An alanine at the end of a helix, with its small methyl group and an accessible stretch of backbone, is the landmark of this site on a DUF1993 domain-containing protein. The binder is a 123-residue nanobody, numbered sequentially rather than by an antibody scheme. Plausible as they may be, all structures and binding effects here are computed, not measured.

Target sequence: MTISLYDLSVPTFLQTSRAIGNVLDRAVQYCGEAGANPDDFVEVRLFDDMAPFHFQIEALKNHSVWGLKTVKTGAFTPPPLVGPMPFSDLQAIVRQAIADLEALTPDEVNSWSGKDLEIDVFRPLDPANASTSKWGPQRLAFTPETYLLTYSLPNFYFHVVTAYNILRAQGMPIGKGDYEGTLRSKPA

Starting nanobody: EVQLVESGGGVVQPGGSLRLSCAASGFTISSSILYWYRQAAGIERELIASIFVRGISSYVDSVKGRFTISRDNSENTMYLQMNSLRAEDTGLYYCAALVYTPTSLNVESEKYWGQGTLVTVSS

Modelled complex:
Amino acid sequence: MTISLYDLSVPTFLQTSRAIGNVLDRAVQYCGEAGANPDDFVEVRLFDDMAPFHFQIEALKNHSVWGLKTVKTGAFTPPPLVGPMPFSDLQAIVRQAIADLEALTPDEVNSWSGKDLEIDVFRPLDPANASTSKWGPQRLAFTPETYLLTYSLPNFYFHVVTAYNILRAQGMPIGKGDYEGTLRSKPA
Amino acid sequence: EVQLVESGGGVVQPGGSLRLSCAASGFTISSSILYWYRQAAGIERELIASIFVRGISSYVDSVKGRFTISRDNSENTMYLQMNSLRAEDTGLYYCAALVYTPTSLNVESEKYWGQGTLVTVSS
């Protein structure tokens, strides 16, 4: 047993949050090179019935920072979504998420391990037909580890990669390596 | 081999119109950001218009409302419609494209340039 609650969560969210922060910075640079306003991309959707770019970025913080706050407190209570905002404010959301994650210590996060949690999560009521199903709260039992690994992390990755794909679909020269960021490899 | 070939340049009176074409070969433009630049004598090449894959377009202030960049993916060709031409629009016009090459692990990109087509606006 070699991975703590801290090690599975905080550095995992940080790797991808830092990577998407760099992607947003590069998107601003590509806009500048094209004479374009980054704010024109804030409401772009990957597909017509998918949430726009600004939602994907707010959801990044809600599933990373607020995922960890949920295992601390036992309730998922992120702030309300703000909605459309300047691209620079979306960059600031990512920077704030990174700062909030960096403020967590191994000792504090690891002290949450071993809890039994009951958490209301929003799920399709008919999972066999999830795309057409009504969604609602379901009270489910978790440990901190299973909540983060099975709910927070999949949602976080979904929204981050959707934000990446929105920008890539516009033709911005970003690739899978930009999404991966810096790997957590062992020293040579 | 990747090539971009401009055409449609010529001599036109002030207030006139021209439509420049840029035919691409060796890649499809459907996934590329596309650009028009111009270069007047003795001046550095200036970006004047761009268009992203899904149609977001941008213009330098001096051409806004007069020039329109567009793409036709089925013809693998981009265009610059130039209206209300002025003497200061005289110069060499270059198209450019950001061309992507998928690799097994990632995507590489490189900007390719046409050779230019001359536009002369004179009375």

That alanine is target Ala34, and the nanobody surrounds it with Tyr35, Leu47, Ser50 and Phe52. The rest of CDR2 extends toward target Phe41 and Gln170, while CDR3 follows the target loop from Gly171 to Gly175. Each round makes replacements in the parent, the best nanobody so far.

Round 1. What is the expected effect of p.Pro102Ser on binding?

Prediction: enhanced binding, so the replacement is kept. Neither residue at this CDR3 position steadily touches the target. However, binder Val107 gains contact with target Ile174 and Gly175, and binder Tyr100 trades packing against target Gly171 and Met172 for a hydrogen bond to Arg168. Removing the rigid proline may let the loop settle differently.

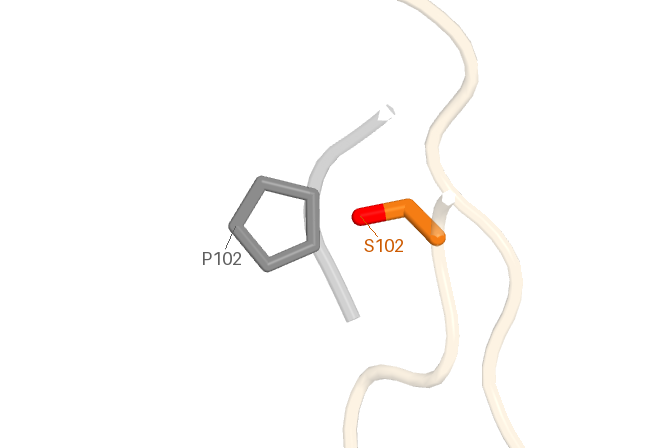
In p.Pro102Ser, the old side chain is gray and the new one orange; target residues, blue in other close-ups, are too distant to draw. Each close-up shows one of several predicted models, with close polar atoms joined by dashes; only those that persist from model to model count as bonds in the text.

Round 2. Is the variant with p.Ser50Arg and p.Ser58Asn worse at binding than the parent?

Prediction: yes, far worse. In the parent's CDR2, Ser50 hydrogen-bonds to the backbone of target Ala34, and Ser58 rests against target Ala36. The variant cannot be placed reliably. Crowding is plausible, but neither replacement can be singled out.

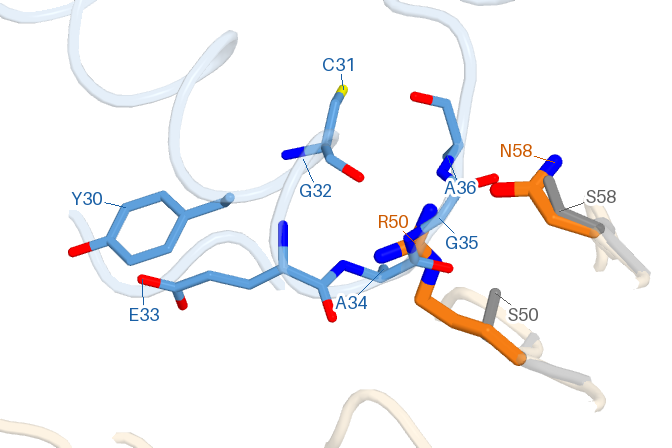
Here p.Ser50Arg and p.Ser58Asn are overlaid on the parent's pose beside target Tyr30 through Ala36.

Round 3. Do p.Arg54Lys and p.Ser109Gly leave binding intact?

Prediction: yes, essentially untouched, and the parent stays. In CDR2, lysine keeps arginine's charge and its contacts with target Ala169 and Gln170. In CDR3, glycine only grazes target Pro173, where serine sits snugly.

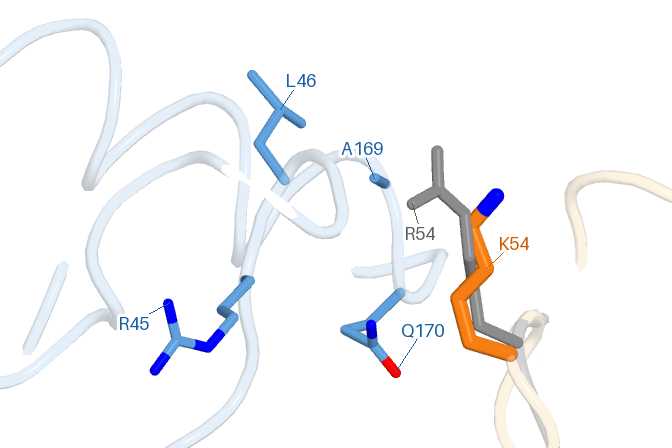
The p.Arg54Lys site is shown with target Arg45, Leu46, Ala169 and Gln170.

Round 4. How do p.Val53Leu and p.Val107His look for binding?

Prediction: poor; binding deteriorates. Binder Leu53 preserves valine's backbone hydrogen bond to target Gln170 and its packing there and at Gly171. Binder His107 touches only target Ile174, whereas valine spans Pro173 to Gly175. That smaller footprint is a possible cause.

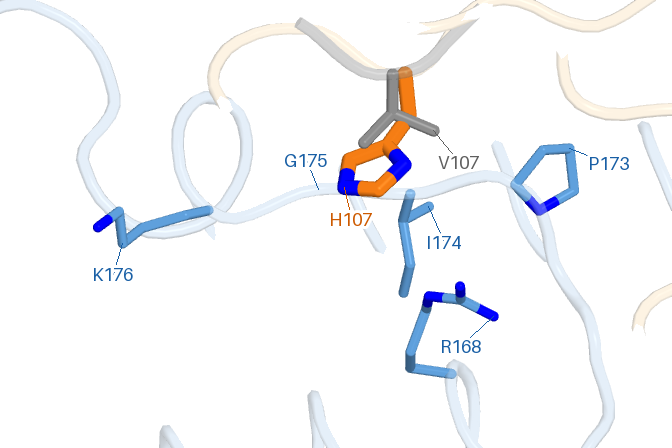
The p.Val107His site appears with target Arg168 and Pro173 through Lys176.

Round 5. True or false: p.Ser50Thr with p.Leu98Phe strengthens binding.

Prediction: false; binding gets much weaker. The parent's Ser50 meets target Ala34, and its CDR3 Leu98 meets target Pro173. Both replacements add bulk, but no dependable bound structure emerges to show which matters.

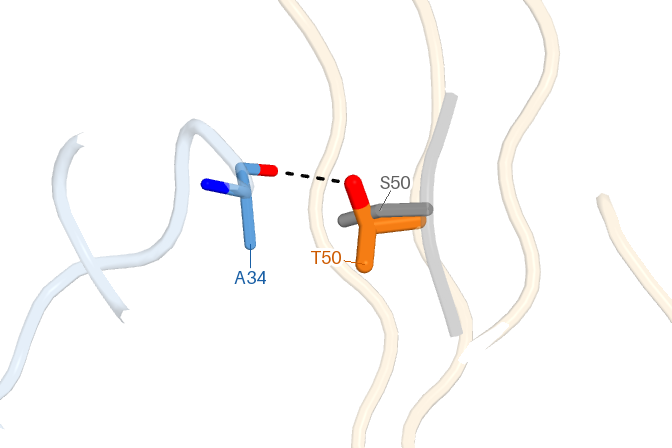
The p.Ser50Thr replacement is drawn beside target Ala34.

Round 6. Is the pair p.Tyr100Asn and p.Leu105Asn deleterious to binding?

Prediction: no, it is advantageous, and both CDR3 replacements carry forward. Binder Tyr100 hydrogen-bonds to target Arg168 and the Met172 backbone and leans on Pro173, while asparagine merely brushes Arg168. Binder position 105 has no stable contact before or after. The contacts do not explain this gain.

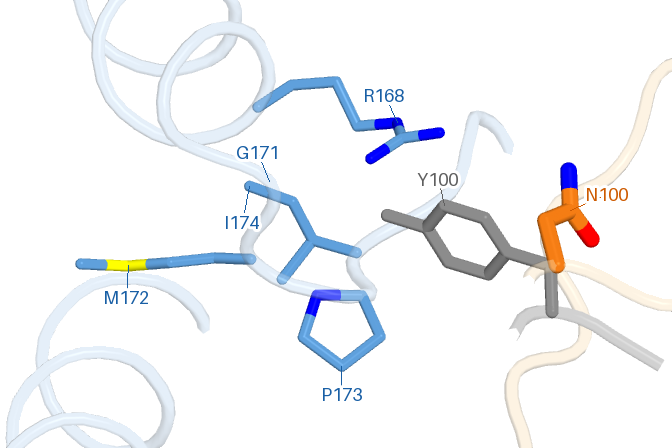
The p.Tyr100Asn site is shown with target Arg168 and Gly171 through Ile174.

Round 7. In short, what should p.Ile29Val do to binding?

Prediction: next to nothing, so the parent is retained. Neither side chain at this CDR1 position holds a contact with the target, which probably explains why trimming one carbon matters little.

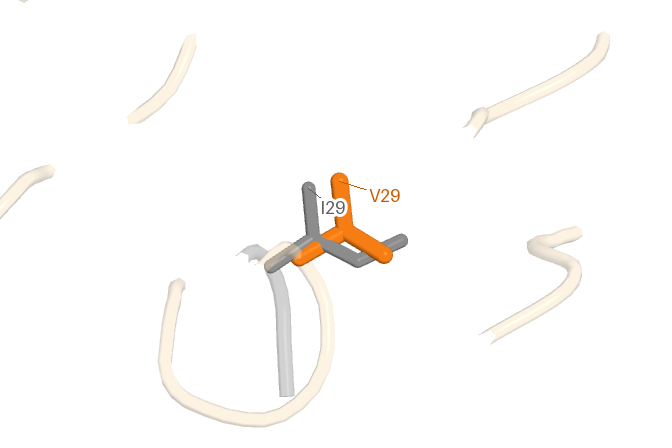
The p.Ile29Val replacement appears with no target residue near enough to draw.

Round 8. Does the variant with p.Tyr35Phe and p.Ile56Tyr bind less well than the parent?

Prediction: yes, much less well. In CDR1, Phe35 still touches target Ala34. In CDR2, Tyr56 keeps isoleucine's contacts with target Asp40 and Phe41, adding Ala36 and a hydrogen bond to Asp40. The interface looks richer, leaving the loss unexplained.

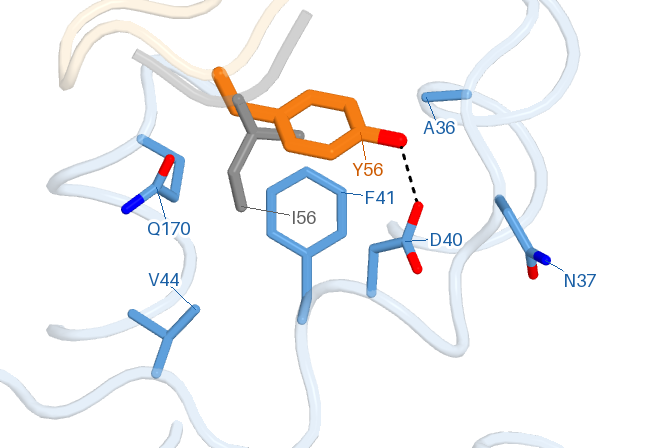
The p.Ile56Tyr site is drawn with target residues including Ala36, Asp40 and Phe41.

Round 9. Does p.Ser58Ile leave binding intact?

Prediction: no, it impairs binding severely. Isoleucine touches target Gly35 as well as Ala36, but nearby binder Ile56 loses contact with target Asp40. A bulky, branched side chain may fit this turn only by displacing part of CDR2.

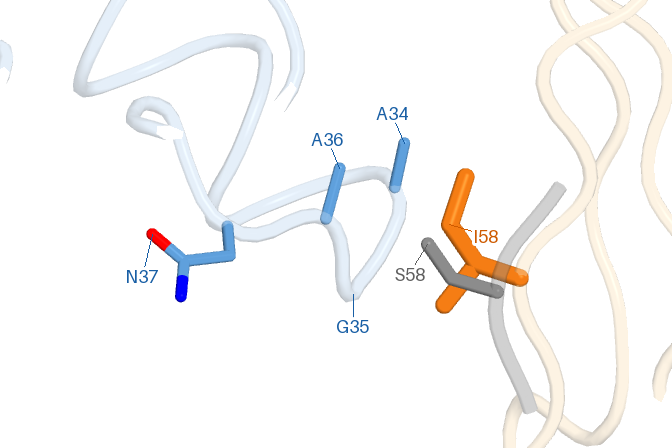
The p.Ser58Ile replacement sits beside target Ala34 through Asn37.

Round 10. What is the binding outlook for p.Ser50Gly with p.Val53Trp?

Prediction: very poor; binding deteriorates sharply. Glycine removes the hydroxyl that bonds to target Ala34, and tryptophan puts a large ring where valine meets target Gln170 and Gly171. Either could hurt, and the variant's placement is too uncertain to tell.

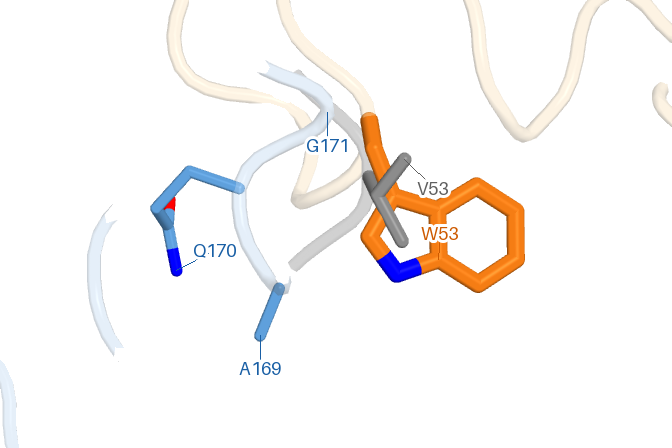
The p.Val53Trp site is shown with target Ala169, Gln170 and Gly171.

Round 11. True or false: p.Arg54Gln with p.Ser58Val strengthens binding.

Prediction: false; binding gets weaker. Binder Gln54 retains target Ala169 and Gln170 as partners, adding a hydrogen bond to the latter. Binder Val58 spreads onto target Gly35, and Ile56 again loses target Asp40, while binder Phe52 loses target Met172. The resemblance to round 9 suggests that branching at position 58 contributes.

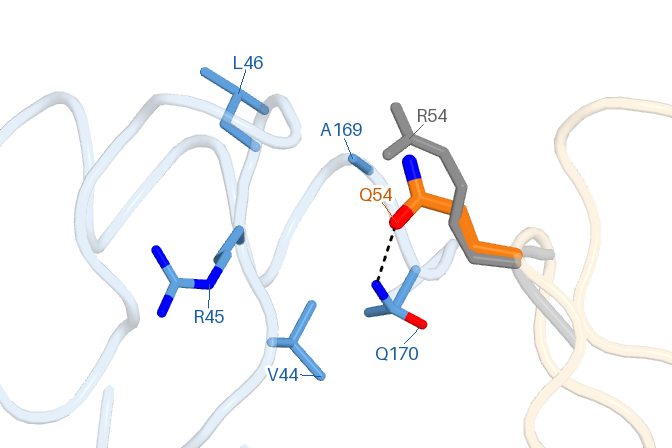
The p.Arg54Gln site appears with target Val44 through Leu46, Ala169 and Gln170.

Round 12. Are p.Leu98Tyr and p.Ser109Leu together deleterious to binding?

Prediction: yes, strongly so. Binder Tyr98 gives up leucine's contact with target Pro173 and hydrogen-bonds to target Glu33, while binder Leu109 stays against the proline. The new polar bond may be a poor exchange for nonpolar packing, though the replacements are not tested separately.

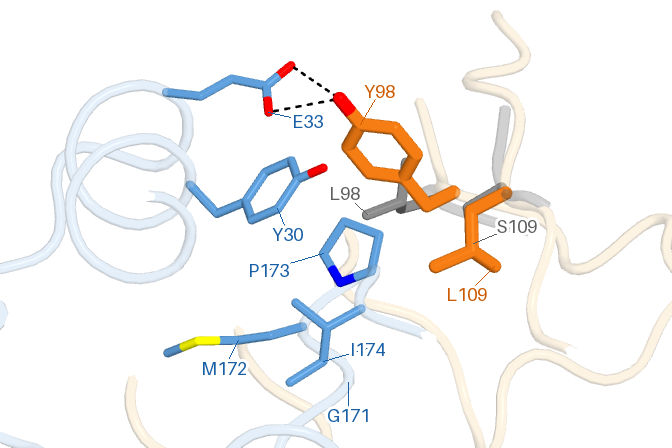
Both p.Leu98Tyr and p.Ser109Leu are drawn with target residues including Tyr30, Glu33 and Pro173.

Round 13. What effect on binding is expected from p.Ser50Asn with p.Phe52Tyr?

Prediction: essentially none, and the parent stands. Binder Asn50 loses serine's bond to target Ala34. Binder Tyr52 keeps target Phe41 and Gln170, leaves Ala34, Ala36 and Met172, and hydrogen-bonds to Asp40. Meanwhile, binder Tyr37 picks up a bond to the target's Ala34 backbone, so the rearranged interface may compensate for its losses.

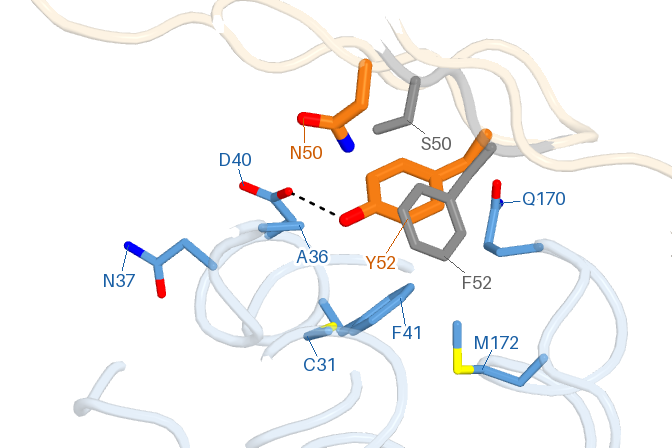
Here p.Ser50Asn and p.Phe52Tyr appear with target residues including Ala36, Asp40, Phe41 and Gln170.

Round 14. Is the p.Ser50Val variant a worse binder than the parent?

Prediction: yes, by a wide margin. Valine has no hydroxyl to offer the backbone of target Ala34 and scarcely reaches that residue. Binder Phe52 also loses target Ala34 and Met172. This lone replacement suggests that serine's hydrogen bond helps seat the neighboring ring.

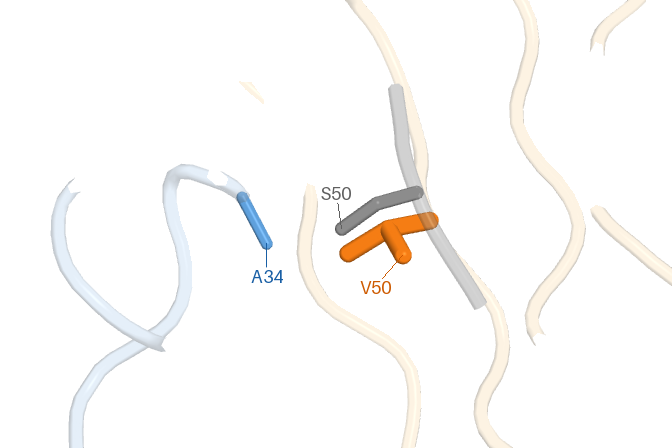
The p.Ser50Val replacement is shown next to target Ala34.

Round 15. Does binding remain intact with p.Ser50Tyr and p.Arg54Asn?

Prediction: no, it is badly impaired, and the bound arrangement is uncertain. Tyrosine is probably too large for serine's place against target Ala34, while asparagine shortens the side chain that reaches target Ala169 and Gln170.

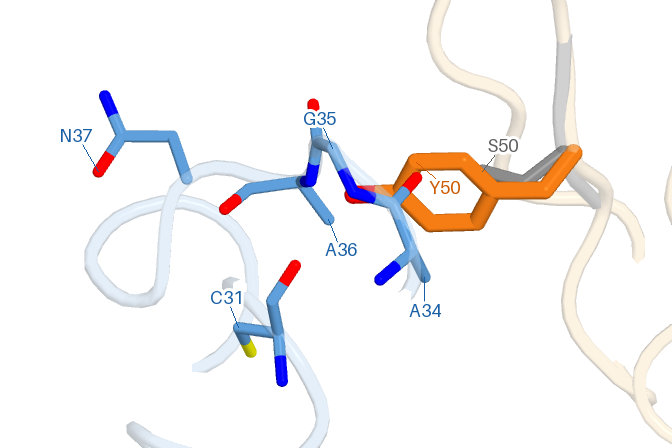
The p.Ser50Tyr replacement is overlaid on the parent's pose near target Cys31 and Ala34 through Asn37.

Round 16. How does p.Phe52Ser with p.Arg54Pro look for binding?

Prediction: poor; binding falls steeply, with no trustworthy model of the complex. Serine removes the ring that bridges target Ala34, Ala36, Phe41, Gln170 and Met172. Proline restricts the CDR2 backbone beside target Ala169 and Gln170. Both could contribute.

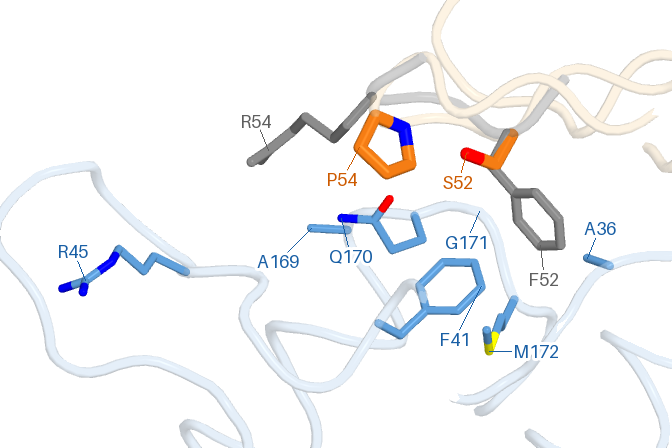
Here p.Phe52Ser and p.Arg54Pro are overlaid on the parent's pose among target residues including Phe41, Gln170 and Met172.

Round 17. True or false: p.Asn100Lys with p.Ser109Ala strengthens binding.

Prediction: true, binding improves, and both are kept. Where binder Asn100 only skims target Arg168, lysine lies against target Pro173 and hydrogen-bonds to the Gly171 backbone. Binder Ala109 maintains the Pro173 contact, and binder Asn105 gains a backbone bond with target Lys176. Lysine's reach may help, although its share cannot be separated from alanine's.

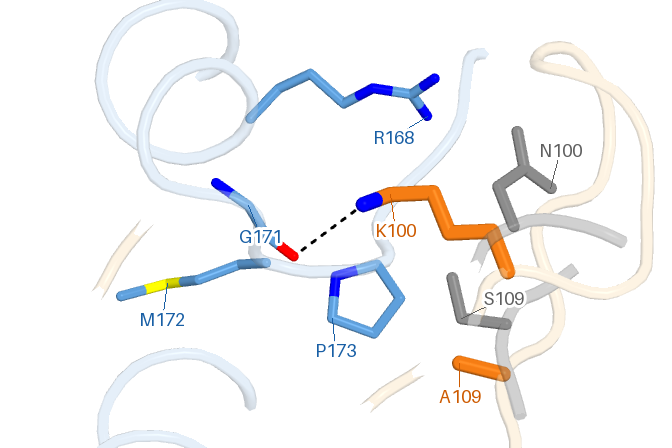
Both p.Asn100Lys and p.Ser109Ala are shown with target Arg168 and Gly171 through Pro173.

The best design overall comes from round 17. Relative to the start it carries p.Tyr100Lys, p.Pro102Ser, p.Leu105Asn and p.Ser109Ala, all in CDR3. It is predicted to bind far better, with a confidently modelled interface.

Final nanobody: EVQLVESGGGVVQPGGSLRLSCAASGFTISSSILYWYRQAAGIERELIASIFVRGISSYVDSVKGRFTISRDNSENTMYLQMNSLRAEDTGLYYCAALVKTSTSNNVEAEKYWGQGTLVTVSS

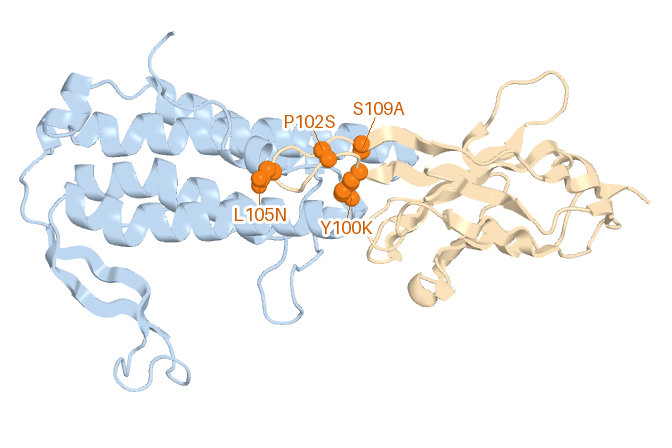
The final complex shows the target in pale blue and the binder in pale orange, with side chains that differ from the start as orange spheres.

What does this target want from a binder? Around target Ala34, Phe41 and Gln170, the predictions favor the original CDR2: a small hydrogen-bond donor at Ser50, an aromatic ring at Phe52, aliphatic side chains at Val53 and Ile56, and a small residue at Ser58. Binder position 54 appears to accept either arginine or lysine.

Along target Gly171 to Gly177, they favor a CDR3 that gathers Leu98, Val107 and a small residue at 109 around target Pro173. In the best design, the long Lys100 side chain reaches the target's Gly171 backbone, while binder Ser104 and Asn105 pair backbone to backbone with target Lys176.

The clearest things to avoid are branched, nonpolar side chains at binder positions 50 and 58. Aromatic rings at 98 and larger residues at 53 also fare badly, though only ever alongside another replacement. Of the variants that give up Ser50, the only one to hold its predicted binding is the one in which another side chain takes over the hydrogen bond to target Ala34.